User: The target is the uncharacterized Escherichia coli lipoprotein YajI: CVQQSEVRQMKHSVSTLNQEMTQLNQETVKITQQNRLNAKSSSGVYLLPGAKTPARLESQIGTLRMSLVNITPDADGTTLTLRIQGESNDPLPAFSGTVEYGQIQGTIDNFQEINVQNQLINAPASVLAPSDVDIPLQLKGISVDQLGFVRIHDIQPVMQ
The starting minibinder is: SMSPLEILKALLQIIFRIVPKADKKQLKNIKESLKIMRKIIKKGGDRKEVLKLVKSFRRNFKKLISKDDEKEIKEMLKILN

The two are predicted to dock like this:
Amino acid sequence: CVQQSEVRQMKHSVSTLNQEMTQLNQETVKITQQNRLNAKSSSGVYLLPGAKTPARLESQIGTLRMSLVNITPDADGTTLTLRIQGESNDPLPAFSGTVEYGQIQGTIDNFQEINVQNQLINAPASVLAPSDVDIPLQLKGISVDQLGFVRIHDIQPVMQ
Amino acid sequence: SMSPLEILKALLQIIFRIVPKADKKQLKNIKESLKIMRKIIKKGGDRKEVLKLVKSFRRNFKKLISKDDEKEIKEMLKILN
Repeated sequence: CVQQSEVRQMKHSVSTLNQEMTQLNQETVKITQQNRLNAKSSSGVYLLPGAKTPARLESQIGTLRMSLVNITPDADGTTLTLRIQGESNDPLPAFSGTVEYGQIQGTIDNFQEINVQNQLINAPASVLAPSDVDIPLQLKGISVDQLGFVRIHDIQPVMQ
Repeated sequence: SMSPLEILKALLQIIFRIVPKADKKQLKNIKESLKIMRKIIKKGGDRKEVLKLVKSFRRNFKKLISKDDEKEIKEMLKILN
């Protein structure tokens, strides 16, 4: 009775631990892929949905930390929030940029982007610093399971 | 040479190999090590934090770690220093 209960608890603990380790391995793979893509990229910044860590973009408006949050299915595709954090003590100006997204295939050394689409983004001038800008995005024609990468580039101030 | 995040992935494979050998107390300690690993990953895999984790892991699980995996851990420590 007690010995069987202890055996069942041990098996559950091992099973739970194995699931946690598998999830952590998958996240670590994605973070490593994101870092290597950004190390090789000459422009813009890659954000992989599974990585869950911010990446830095050097831009005309300063250094930006970017991340994807709240990735959820939508009737026509995927919705998410692009979170942009300025690192300076000055508020971010109004800016525009290009969001590129699609599917990813292959290895780190043989990375392929498939069914790539582009979308323009705009943000108003920030009032506070350090700035924290959330841009909601609707990514049409791609499901959450298909969304392999998001790349942000051509960040430009929109000022007179 | 391996980045700190690649070292954490390799350490995780060693953890997979020791889990079947672990008793109840050791499983609890492994779970705590994984919580620490997750925090390090969320912060981007800081080299000094990875070094501390690998050292602590080696010390805490010395009896469960195979001879071959101990050699791998020594190489990880060399890369991280």
Where do they meet?

Advisor: All structures and outcomes here are computed predictions, not laboratory measurements. Two binder helices lie along a helical stretch of the target, from Met10 to Arg36. On the binder's first helix, Leu12, Ile15, Phe16 and Val19 gather around target Met21. On its second, Ile30, Lys31 and Leu34 cover target Leu17, while Met37, Arg38 and Ile41 cover target Leu24.

User: Quick check on histidine in place of binder Glu6: gain, loss, or wash?

Advisor: A predicted loss. Glu6, on the first helix, forms a salt bridge with target Arg36, which mostly neutral histidine probably cannot replace. The candidate cannot be placed reliably, so the start remains the baseline.

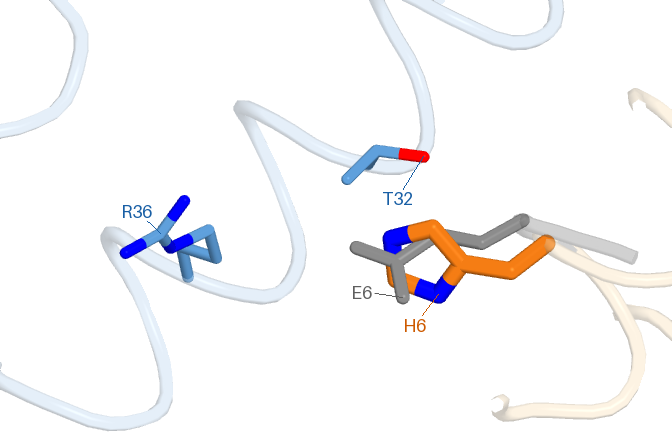
Histidine in place of Glu6 near target Thr32 and Arg36, with the old side chain gray, the new orange and target residues blue. Throughout, dashed lines are the polar contacts of just the one model drawn; the description keeps to bonds found in a majority of the models.

User: Say what threonine in place of Gln13, glutamate in place of Phe16 and lysine in place of Arg38 do to the interaction.

Advisor: They are predicted to loosen it. In the baseline, Gln13 hydrogen-bonds to target Asn25, Phe16 rests on target Met21, and Arg38 meets target Leu24 and Glu27. The new arrangement is uncertain. A charge beside nonpolar methionine may be costly, but no mutation is isolated.

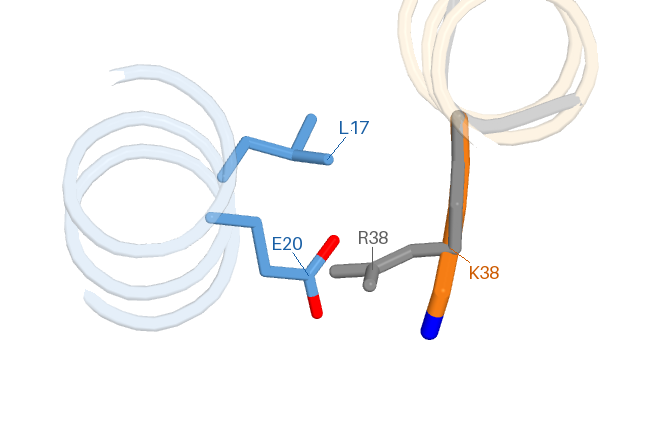
Lysine in place of Arg38 near target Leu17 and Glu20, with the old binder overlaid on the new pose.

User: In what direction, if any, would binding move with valine in place of Leu5, proline in place of Val19 and lysine in place of Ile41?

Advisor: Predicted binding stays put, as does the baseline. The binder sits differently, however. Val5 trades target Ile31 for Met21, Leu24 and Asn25. Pro19 loses valine's hold on target Val14, Leu17 and Met21. Lys41 leaves target Leu24 and Ile31 for Met21 and a salt bridge with Glu20, perhaps compensating.

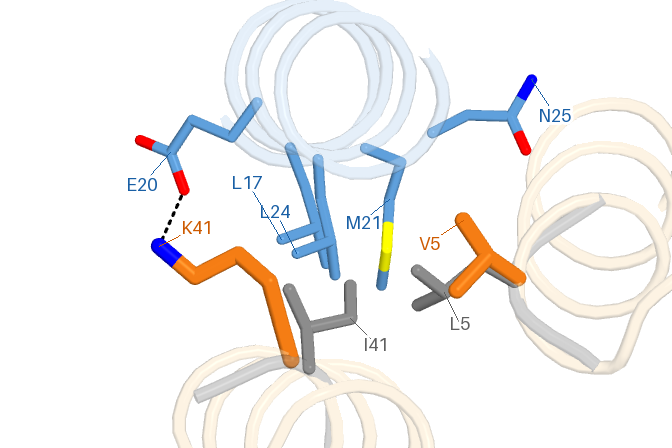
Lysine in place of Ile41 and valine in place of Leu5 near target Glu20, Met21 and Leu24, with the old binder overlaid on the new pose.

User: Asparagine in place of Asp23 and arginine in place of Lys31: gain, loss, or wash?

Advisor: A predicted wash, so neither is kept. Loop position 23 only grazes target Met10 either way. Arg31 retains target Leu17 and adds a salt bridge to Glu20 and a hydrogen bond to the Ser13 backbone. Binder Met37 and Ile41 lose target Leu24, which may cancel any benefit.

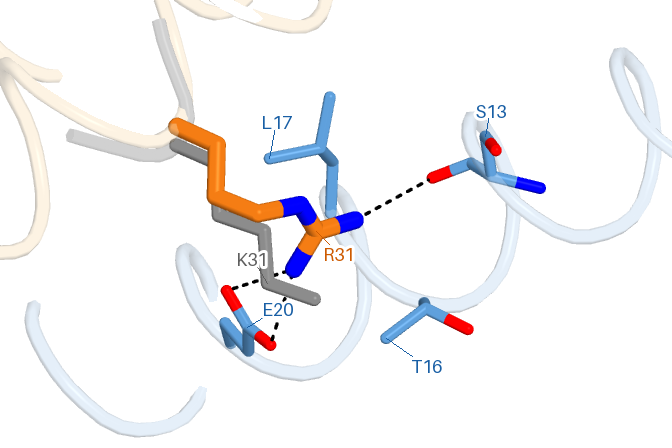
Arginine in place of Lys31 near target Ser13, Leu17 and Glu20.

User: What does valine in place of Ile30 do to the interaction?

Advisor: It loosens the modelled interaction. Ile30 lies against target Leu17, which valine, one carbon smaller, scarcely reaches. Binder Leu5 also loses target Ile31. The extra reach seems useful, and isoleucine stays.

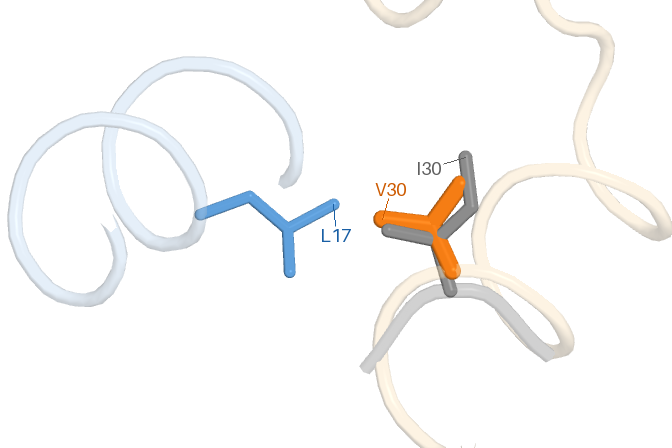
Valine in place of Ile30 beside target Leu17.

User: Which way, if any, would binding move with arginine in place of Lys9 and isoleucine in place of Leu12?

Advisor: Upward, by prediction, and this candidate becomes the baseline. Arg9 keeps lysine's contact with target Val29, adding Thr28 and a hydrogen bond to Asn25. Ile12 covers target Met21, Leu24 and Asn25, as leucine does. Binder Leu5 also gains target Thr28, and Phe16 gains target Asn18. The first helix may fit more closely, though neither mutation can take sole credit.

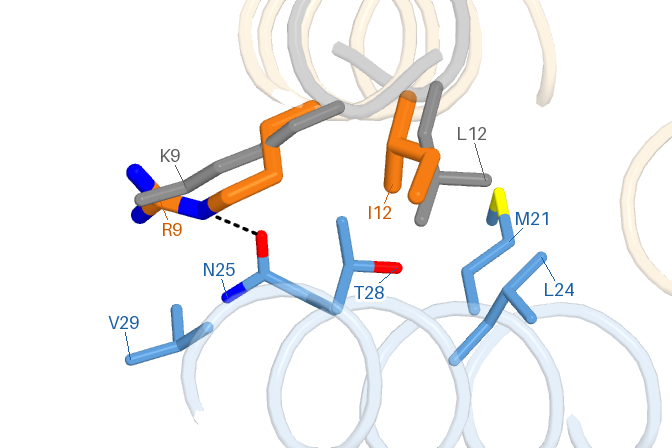
Isoleucine in place of Leu12 and arginine in place of Lys9 near target Met21, Leu24, Asn25, Thr28 and Val29.

User: Quick check on arginine in place of Lys31, this time alone: gain, loss, or wash?

Advisor: A predicted loss, so lysine stays. Arginine again adds target Ser13 and Glu20 to the Leu17 contact. Elsewhere, binder Leu5 loses target Thr28 and Leu27 loses target Leu17, while Glu6 settles against target Thr32 and Arg36, close to the like-charged Asp109. Those shifts may outweigh the added polar bonds.

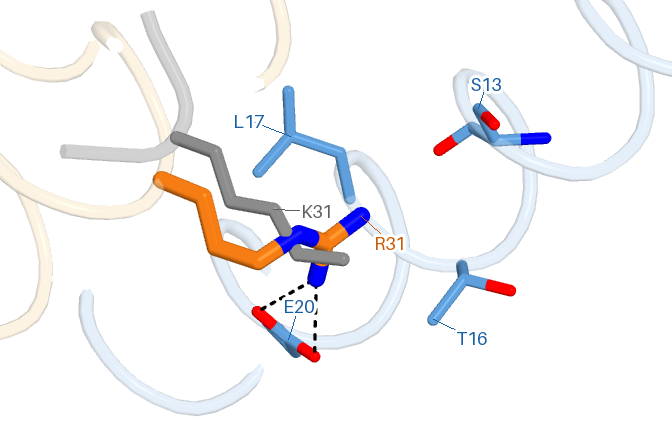
Arginine in place of Lys31 beside target Ser13, Leu17 and Glu20.

User: Say what aspartate in place of Glu6, methionine in place of Arg9 and tyrosine in place of Gln13 do to the interaction.

Advisor: They tighten it slightly in the prediction, and all enter the baseline. Asp6 preserves the salt bridge with target Arg36. Met9 gives up the hydrogen bond to target Asn25 but still covers Thr28 and Val29, whose methyl groups plausibly suit its nonpolar chain. Gln13 only brushes target Asn25, and Tyr13 finds no lasting partner. Binder Leu27 loses target Leu17. These contacts do not clearly explain the small gain.

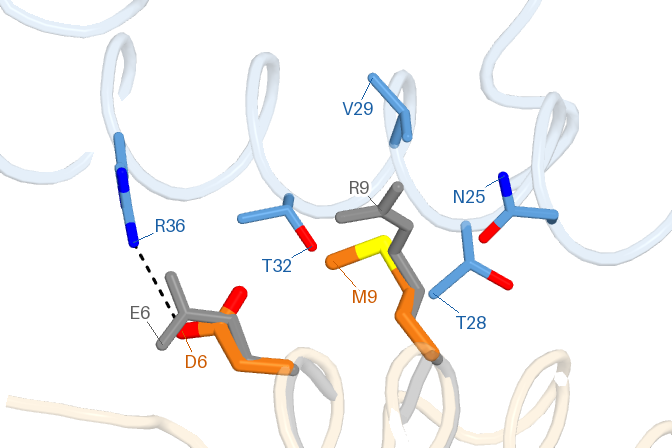
Methionine in place of Arg9 and aspartate in place of Glu6 near target Thr28, Val29 and Arg36.

User: In what direction, if any, would glutamine in place of Tyr13 move binding?

Advisor: Upward in the prediction, making this the baseline. Glutamine regains a faint touch on target Asn25, where tyrosine has no stable contact. A smaller amide may suit that polar edge, though so light a contact explains little.

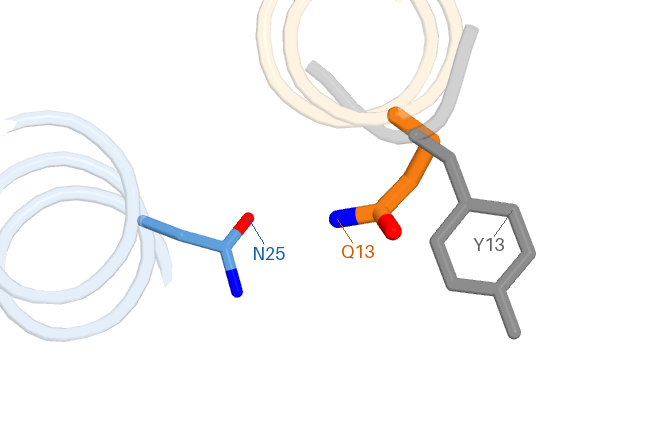
Glutamine in place of Tyr13 beside target Asn25.

User: Threonine in place of Asp6 and methionine in place of Asp23: gain, loss, or wash?

Advisor: A computed wash, and the baseline stands. Thr6 drops the salt bridge with target Arg36, while position 23 still only skims target Met10. Binder Lys31 gains a salt bridge with target Glu20, and Leu27 loses target Met10. The acid at position 6 appears dispensable in this combination.

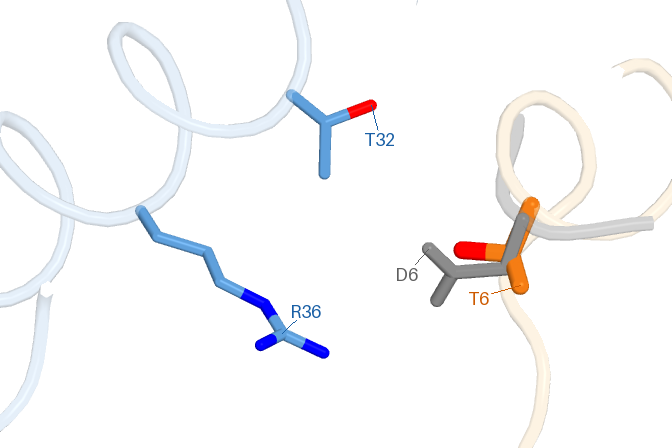
Threonine in place of Asp6 near target Thr32 and Arg36.

User: What happens to the interaction with alanine in place of Leu5, serine in place of Phe16 and isoleucine in place of Lys24?

Advisor: Nothing notable; it is predicted to hold, and none is kept. Ala5 exchanges packing on target Thr28 for a backbone hydrogen bond to Asn25. Ser16 loses target Met21 and hardly reaches Asn18. Ile24 rests on target Val2 and Met10, whereas lysine only grazes Gln9 and Met10. The binder shifts position, so this says little about these side chains in the baseline arrangement.

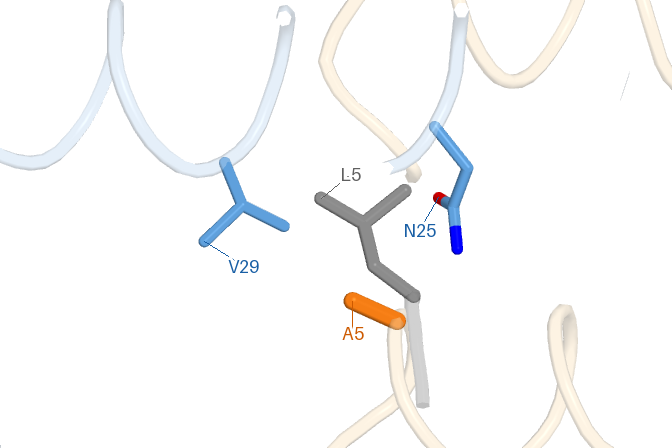
Alanine in place of Leu5 near target Asn25 and Val29, with the old binder overlaid on the new pose.

User: Which way, if any, would arginine in place of Met9 move binding?

Advisor: Neither way, by prediction, so methionine stays. Arginine keeps target Thr28, loses Val29, and hydrogen-bonds to the Thr28 backbone and Thr32. Binder Leu34 gains target Glu20 and Leu24, and Arg38 pairs with that glutamate. However, Leu5 loses target Thr28, and Met37 and Ile41 lose target Leu24. The exchanges seem to balance.

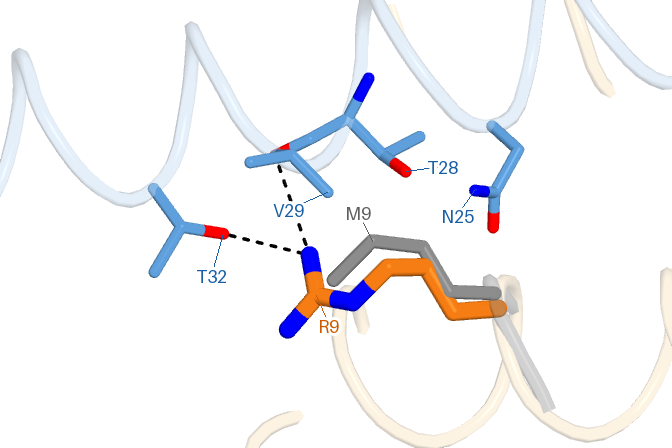
Arginine in place of Met9 near target Thr28, Val29 and Thr32.

User: Tyrosine in place of Met9, tyrosine in place of Phe16 and tryptophan in place of Leu27: gain, loss, or wash?

Advisor: A large predicted loss. In the baseline, Met9 covers target Thr28 and Val29, Phe16 covers target Asn18 and Met21, and second-helix Leu27 covers target Met10, Val14 and Leu17. Bulkier aromatics may crowd these patches, but no dependable arrangement emerges to show which is responsible.

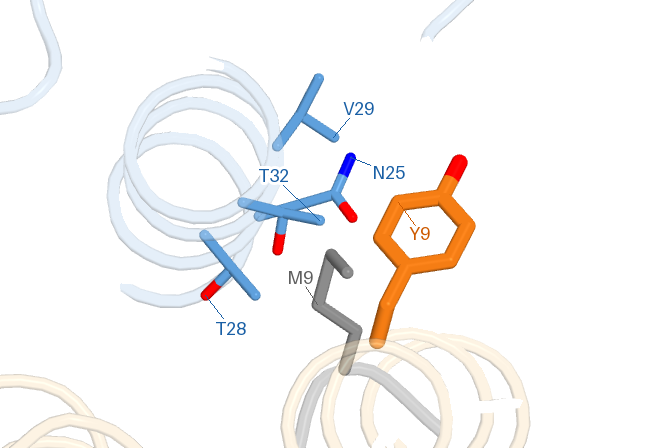
Tyrosine in place of Met9 near target Asn25, Thr28 and Val29.

User: Say what serine in place of Met9 and methionine in place of Lys24 do to the interaction.

Advisor: They are expected to loosen it. Ser9 hydrogen-bonds to target Asn25 but leaves Thr28 and Val29. Met24 goes beyond lysine's glancing contact to lie on target Met10 and Ser13. Despite other added contacts, binder Leu5, Ile12 and Leu27 lose target Thr28, Met21 and Met10, respectively. That lost packing may be the greater cost.

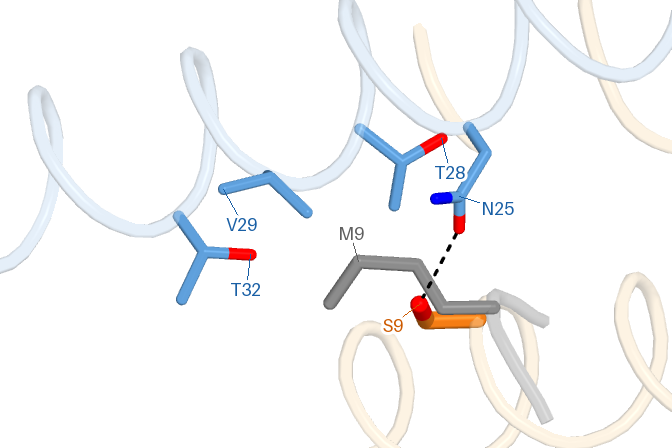
Serine in place of Met9 near target Asn25, Thr28 and Val29.

User: In what direction, if any, would binding move with histidine in place of Met9, methionine in place of Ile12 and serine in place of Leu27?

Advisor: Sharply downward, by prediction. The original side chains span the site, from target Val29 through Met21 to Met10, and their replacements cannot be located with confidence. Small, polar serine probably cannot fill leucine's role, but the other mutations may contribute.

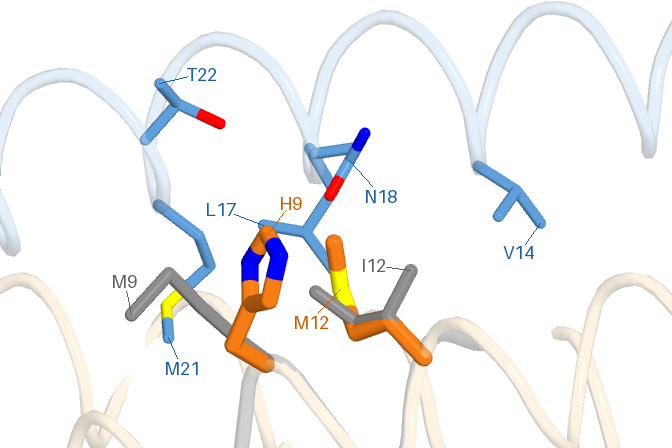
Methionine in place of Ile12 and histidine in place of Met9 near target Leu17, Asn18 and Met21, with the old binder overlaid on the new pose.

User: Leucine in place of Phe16, tryptophan in place of Lys31 and glutamine in place of Met37: gain, loss, or wash?

Advisor: A large computed loss. Leu16 keeps target Met21 but loses Asn18, Trp31 adds target Glu20 to Leu17, and Gln37 still meets target Leu24. Binder Ile12 loses target Met21, while Arg38 and Lys42 gain salt bridges to target Glu20 and Glu27. Thinner central packing and a polar amide against leucine may outweigh those bridges.

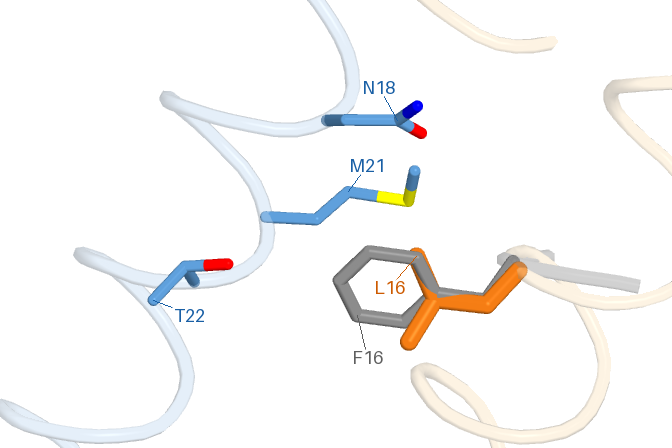
Leucine in place of Phe16 near target Asn18, Met21 and Thr22.

User: Which candidate is best overall, and what does this target want?

Advisor: The best is the one that restores Gln13 while carrying Asp6, Met9 and Ile12. It is predicted to bind far better than the start, with moderate confidence in its interface.

Its sequence is: SMSPLDILMALIQIIFRIVPKADKKQLKNIKESLKIMRKIIKKGGDRKEVLKLVKSFRRNFKKLISKDDEKEIKEMLKILN

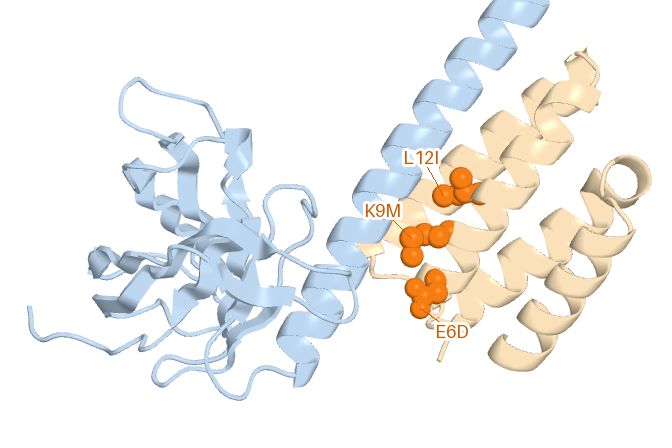
The final complex, with the target pale blue, the binder pale orange and side chains that differ from the start as orange spheres.

The predictions favor continuous nonpolar packing along the target helix. Binder Ile12, Ile15, Phe16, Val19 and Leu34 surround target Met21. Binder Leu27 and Lys31 cover target Leu17, and Met37, Arg38 and Ile41 cover target Leu24. Position 9 favors a long, flexible chain, methionine or arginine, against target Thr28. Glutamine does better than tyrosine at 13, and isoleucine better than valine at 30. An acid at 6 pairs with target Arg36, although one candidate holds without it.

The predictions disfavor histidine at 6 and give no support to arginine at 31. They also caution against combinations that put bulkier or more polar side chains at 9, 16, 27 and 37, though individual blame is uncertain. Extra salt bridges and hydrogen bonds repeatedly bring no predicted gain when packing is lost elsewhere.